Target, a bacterial cyclic nucleotide-binding domain-containing protein: MRGAPVKALQRVPLFADLTKREVQQIARLFKERRFSSGETVIKEGSGGAAFFVIESGEATVFIRGKKHTTLKPDDYFGEIALIDEGTRMATITATSALVCYGLTFWDFRPLVEANGVIGWKLLQRMAKMLRDTRKE

Starting nanobody (VHH): EVQLVESGGGLVQPGGSLRLSCAASGFTLRYYWMSWVRQAPGKGLEWIGRILNDEYIDYNPSLQSLVTISRDNSKNTLYLQMNSLRAEDTATYYCARHNYDISNKLDYWGQGTTVTVSS

The site spanned a helical patch around target Arg11 and Pro13, strands running from Val61 to Phe77, the adjoining Gly78 to Ala81, and a helix bearing Arg125, Lys128 and Asp132. Numbering is sequential along each chain and follows no antibody scheme. All structures, and all verdicts on whether binding rose, fell or held, came from computation rather than measurement.

The first design combined Y56T in CDR2 with S103F in CDR3. Tyr56 had lain against target Gln10 and Arg11, hydrogen-bonding to the former, while Ser103 had hydrogen-bonded to target Asp75 and the Tyr76 backbone. Predicted binding was far weaker than for the starting nanobody, which remained the working design. No reliable complex emerged. Phenylalanine may have been too bulky and nonpolar for the serine's place, though threonine also removed an aromatic surface.

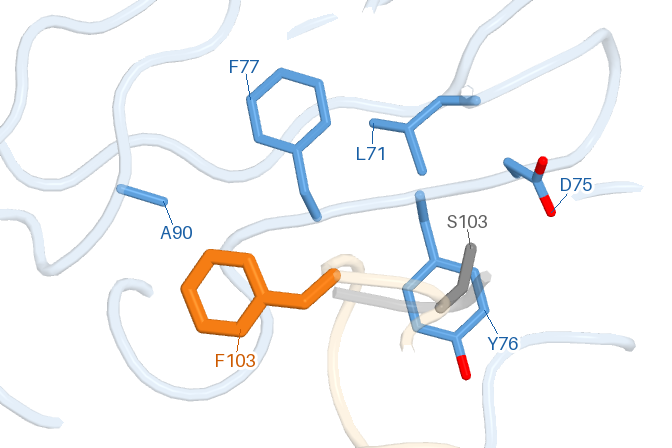
S103F overlaid on the earlier pose near target Asp75, Tyr76 and Phe77, with the old side chain gray, the new one orange and target residues blue. Throughout, dashed lines are the polar contacts of just the one model drawn; the text counts only contacts that most of the models share.

The next design paired D101N with S103Y. Asp101 had hydrogen-bonded to the target backbone at Gly78, Glu79 and Ile80, just beyond Ser103's bonds to target Asp75 and Tyr76. The predicted effect was strongly negative, and the nanobody could not be placed with confidence. Neutralizing the aspartate and enlarging the serine plausibly disturbed neighboring anchors.

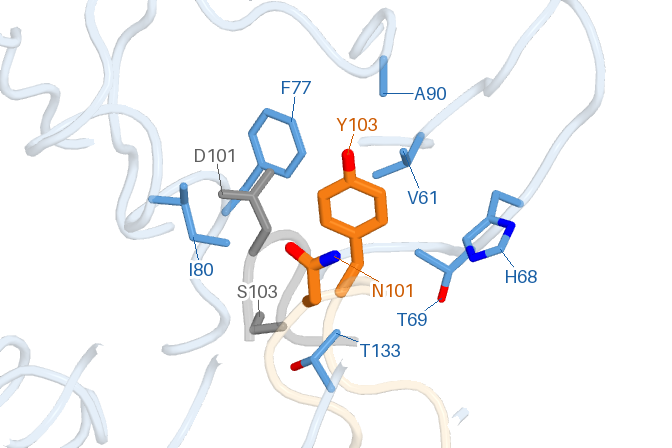
S103Y and D101N with target residues including Thr69, Phe77 and Ile80.

Y31D was tried with D101G. Tyr31 in CDR1 had rested against target Arg125 and Lys128, and Asp101 had held the target backbone from Gly78 to Ile80. These replacements were predicted to diminish binding greatly. With no dependable pose, the cause was uncertain, but any attraction between the new aspartate and the basic helix apparently failed to offset what was lost.

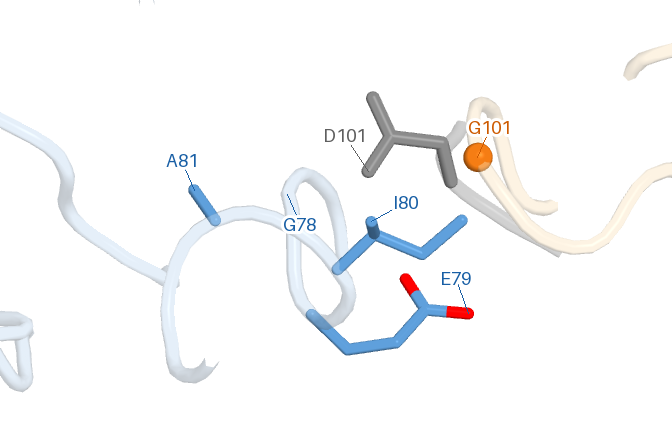
D101G beside target Gly78, Glu79, Ile80 and Ala81.

Y31A and Y56F replaced the tyrosines facing target Arg125 and Lys128 on one side and target Gln10 and Arg11 on the other. Predicted binding was stronger, and both replacements entered the working design. Ala31 retained a backbone hydrogen bond to target Arg125 and contact with Lys128. Phe56 still lay against target Gln10 and Arg11 without the hydrogen bond. The hydroxyl therefore seemed dispensable, but the contacts did not explain the gain or show which replacement supplied it.

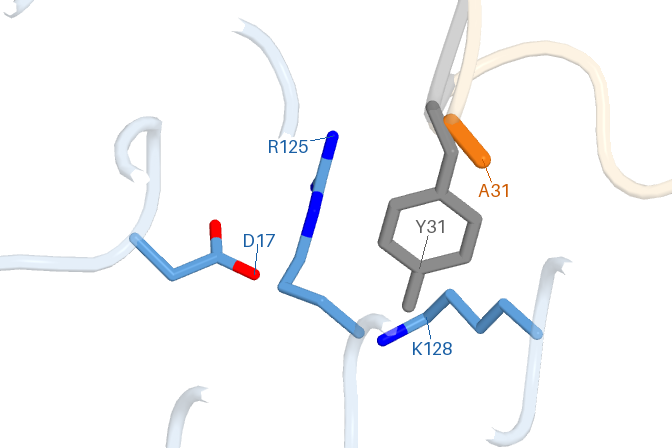
Y31A near target Asp17, Arg125 and Lys128.

K105L changed a CDR3 lysine that had only grazed target Ile63, His68 and Thr69. It was predicted to boost binding and was carried forward. Leu105 settled against target His68, while in CDR1, Thr28 and Tyr32 gained hydrogen bonds to the target backbone at Lys128 and Met129, respectively. Leucine probably suited this partly nonpolar strand surface better than a flexible, charged side chain.

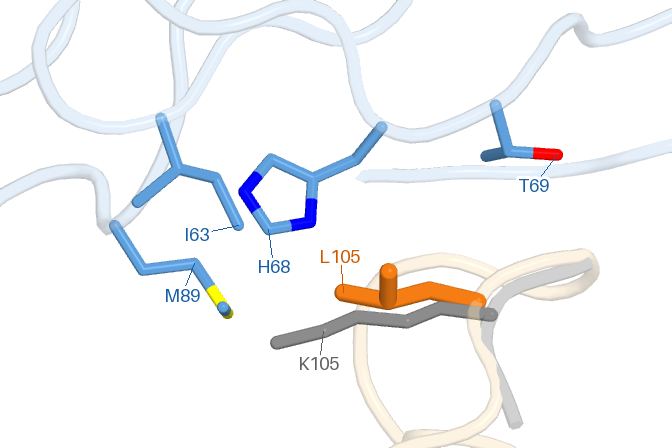
K105L among target Ile63, His68, Thr69 and Met89.

A31Q and L52M followed. Ala31 had contacted target Arg125 and Lys128, and Leu52 had leaned on target Arg11 and Pro13. The predicted effect was large and negative. Gln31 touched both basic residues but lost the backbone hydrogen bond, Met52 no longer reached target Pro13, and binder Thr28 and Arg30 lost bonds to the helix. New contacts elsewhere apparently did not compensate for an unsettled CDR1 and a poorer fit at the proline.

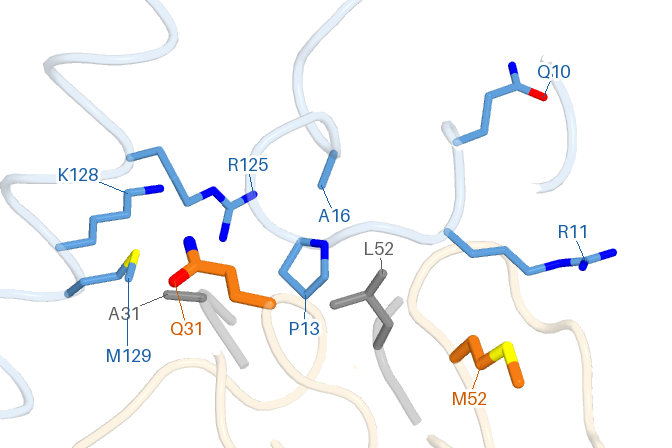
A31Q and L52M with target Arg11, Pro13, Arg125 and Lys128.

D101G was then made alone, removing a side chain that had nestled against target Gly78 and Ile80 and bonded to the Glu79 and Ile80 backbone. Predicted binding was weaker. Gly101 kept only the backbone-to-backbone bond with target Gly78. The carboxylate had probably capped exposed amide groups at the start of the short target helix, a common role for aspartate that glycine cannot fill.

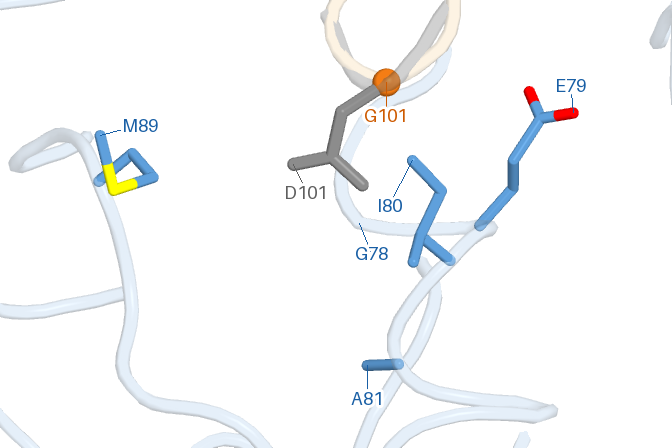
D101G with target Gly78 to Ala81 and Met89.

Another design carried R30K and D58Y. Arg30 had formed a salt bridge with target Asp17 while lying near Arg125 and Lys128, and Asp58 had formed one with target Arg11. The pair was predicted to diminish binding sharply and gave no trustworthy pose. Since lysine preserves the positive charge, losing the aspartate was the likelier cause, although it was not tested alone.

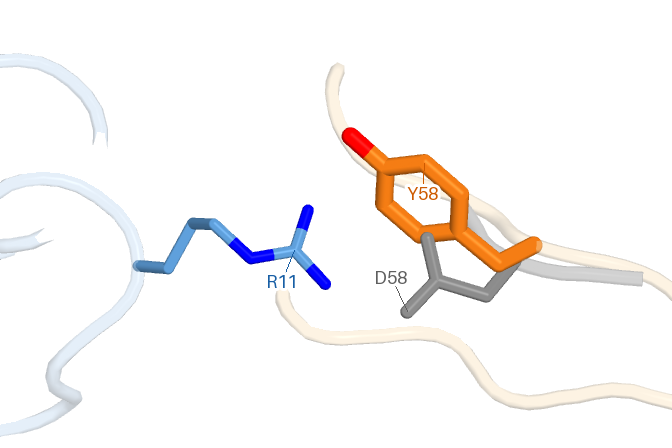
D58Y overlaid on the earlier pose beside target Arg11.

L52Y came with N99D. Leu52 had touched target Arg11 and Pro13, and Asn99 had touched target Met89. Predicted binding was much weaker, with no well-defined complex to inspect. Tyrosine may have crowded the helical patch, or the added charge may have been poorly accommodated beside the methionine.

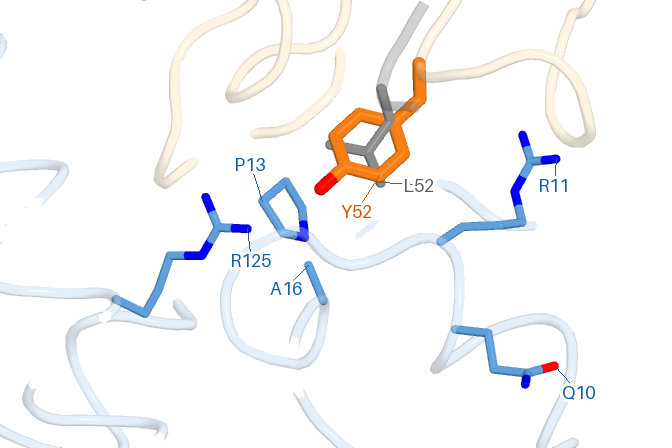
L52Y near target Gln10, Arg11, Pro13 and Ala16.

R30S and D107A removed the arginine paired with target Asp17 and an aspartate that had no lasting target contact. Predicted binding was essentially unchanged, so the working design stood. Ser30 merely brushed target Arg125 and Lys128, and Ala107 stayed out of the interface. Losing the salt bridge may have been balanced by relief of repulsion from the basic helix.

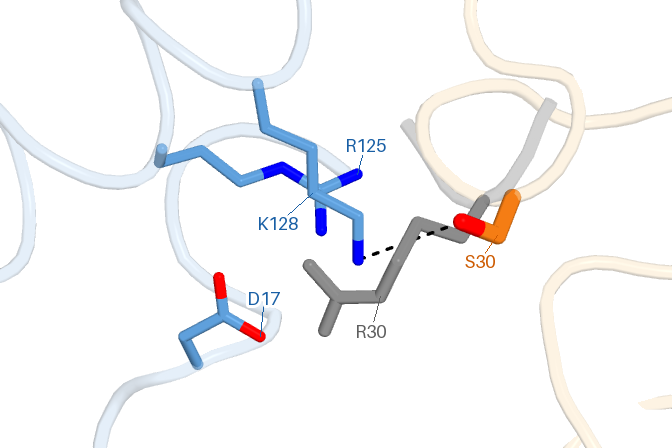
R30S with target Asp17, Arg125 and Lys128.

G26R and T28Y altered the start of CDR1. The Gly26 backbone had hydrogen-bonded to target Thr133, and Thr28 to the backbone of target Lys128. The predicted effect was neutral, and neither replacement was kept. Arg26 made only glancing contacts, whereas Tyr28 lay along target Lys128 and Arg131 and hydrogen-bonded to the latter. This looked like an even trade at the edge of the site.

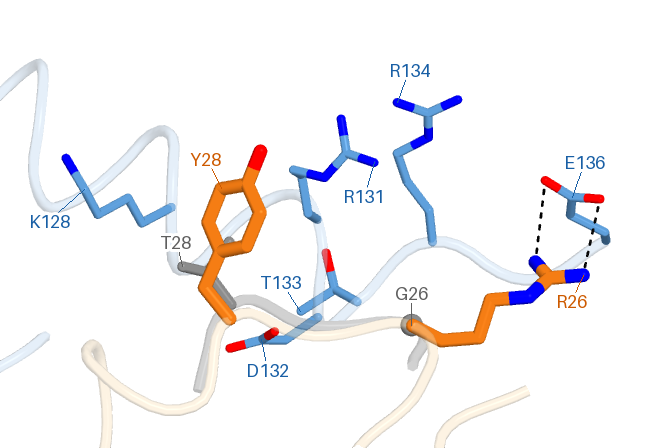
T28Y and G26R near target Lys128, Arg131, Asp132 and Thr133.

N99Q was combined with I102S. Asn99 had met target Met89, and Ile102 had sat among target Val61, Leu71 and Met89. Predicted binding fell steeply. Gln99 had no persistent contact, and Ser102 touched target Phe77 in place of the hydrophobic cluster. A small polar side chain probably left that cluster poorly covered, though the glutamine may have contributed.

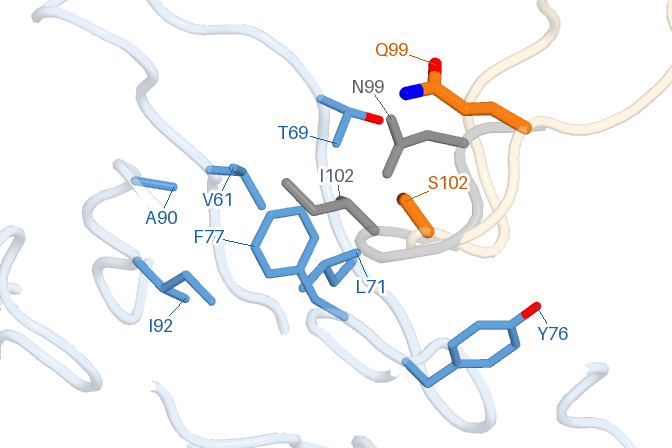
I102S and N99Q with target Val61, Leu71 and Phe77.

A31Y restored the original tyrosine where alanine had contacted target Arg125 and Lys128. Predicted binding stayed about level, and the working design kept alanine. Tyr31 rested against both residues, but hydrogen bonds from binder positions 28, 30 and 31 to the helix disappeared, perhaps cancelling the benefit of the larger surface.

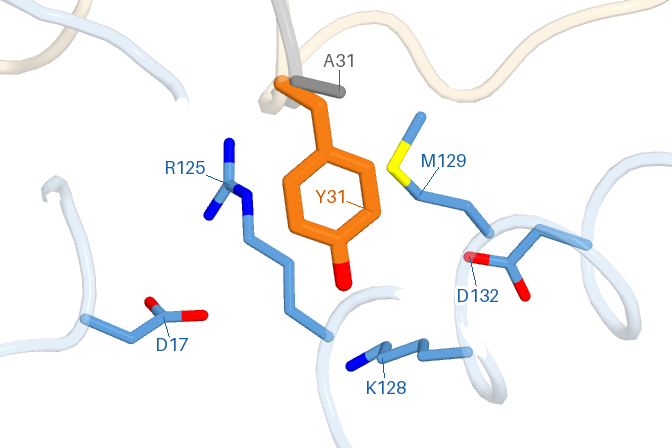
A31Y beside target Arg125, Lys128, Met129 and Asp132.

Y100H and S103E both fell in CDR3. Tyr100 had contacted target Pro13, Leu14, Glu79, Ile80 and Met129, with hydrogen bonds to Glu79 and the Leu14 backbone. Ser103 had bonded to target Asp75 and Tyr76. The predicted effect was severely negative, leaving no credible pose. Glutamate could have been repelled by target Asp75 or, like the aromatic residues tried there, been too large. A cost from histidine could not be excluded.

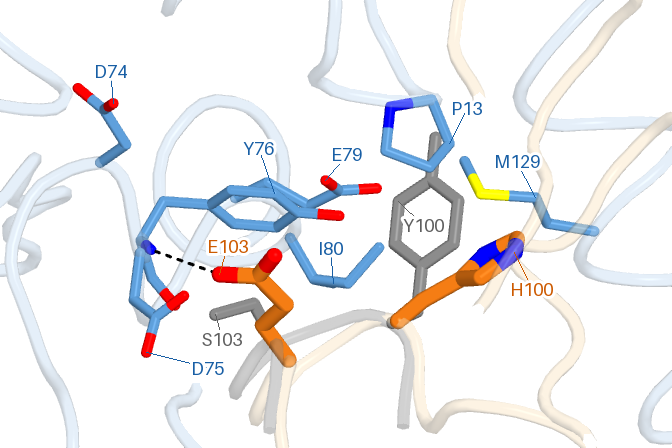
Y100H and S103E with target Pro13, Asp75, Tyr76 and Glu79.

A31Y was also paired with Y100L. Ala31 had faced target Arg125 and Lys128, while Tyr100 had reached between target Pro13, Glu79 and Met129. This design was predicted to boost binding and became the working design. Tyr31 lay against target Arg125, Lys128 and Met129 and kept its backbone bond to Arg125. Leu100 touched only target Pro13, and binder Thr28 switched its hydrogen bond to target Asp132. Because A31Y alone had been neutral, the gain appeared to need Y100L. The smaller leucine may have let Tyr31 seat more fully on the helix, but it was never tested without that tyrosine.

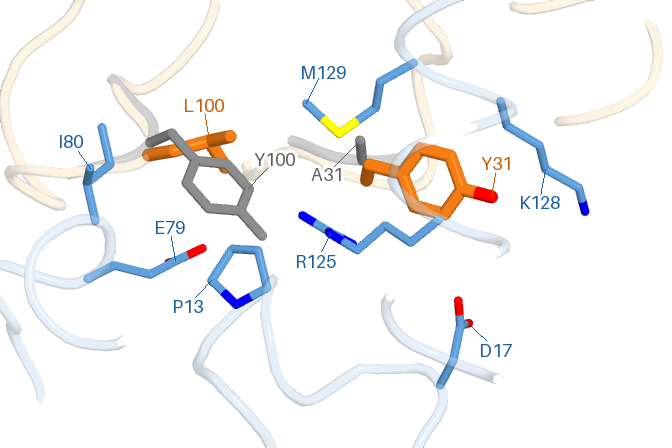
Y100L and A31Y with target Pro13, Arg125, Lys128 and Met129.

That design was the best overall: EVQLVESGGGLVQPGGSLRLSCAASGFTLRYYWMSWVRQAPGKGLEWIGRILNDEFIDYNPSLQSLVTISRDNSKNTLYLQMNSLRAEDTATYYCARHNLDISNLLDYWGQGTTVTVSS

It differed from the starting nanobody by Y56F, Y100L and K105L. Its predicted binding was far stronger, and its interface was modelled with confidence.

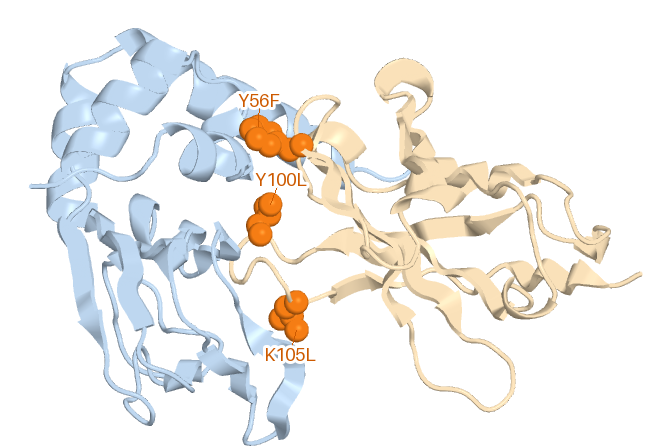
The whole final complex, with the target pale blue, the binder pale orange and the side chains changed by Y56F, Y100L and K105L as orange spheres.

Overall, the predictions favored a CDR3 with aspartate at 101 for the target backbone at Glu79 and Ile80, a small hydrogen-bonding serine at 103 for target Asp75 and Tyr76, and hydrophobic side chains at 102 and 105 for the strand surface. Binder Asn104 and Trp33 supplied further hydrogen bonds but were never varied. Around target Arg11, the favored binder residues were leucine at 52, an aromatic ring at 56 and aspartate at 58. Tyrosine at 31 did best alongside leucine at 100, while binder positions 26, 28, 30 and 107 tolerated the replacements tried.

The predictions argued against removing the side chain of binder Asp101. On the less direct evidence of paired replacements, they also disfavored bulky or acidic residues at 103, a small polar residue at 102, longer or larger side chains at 52, and loss of the negative charge at 58.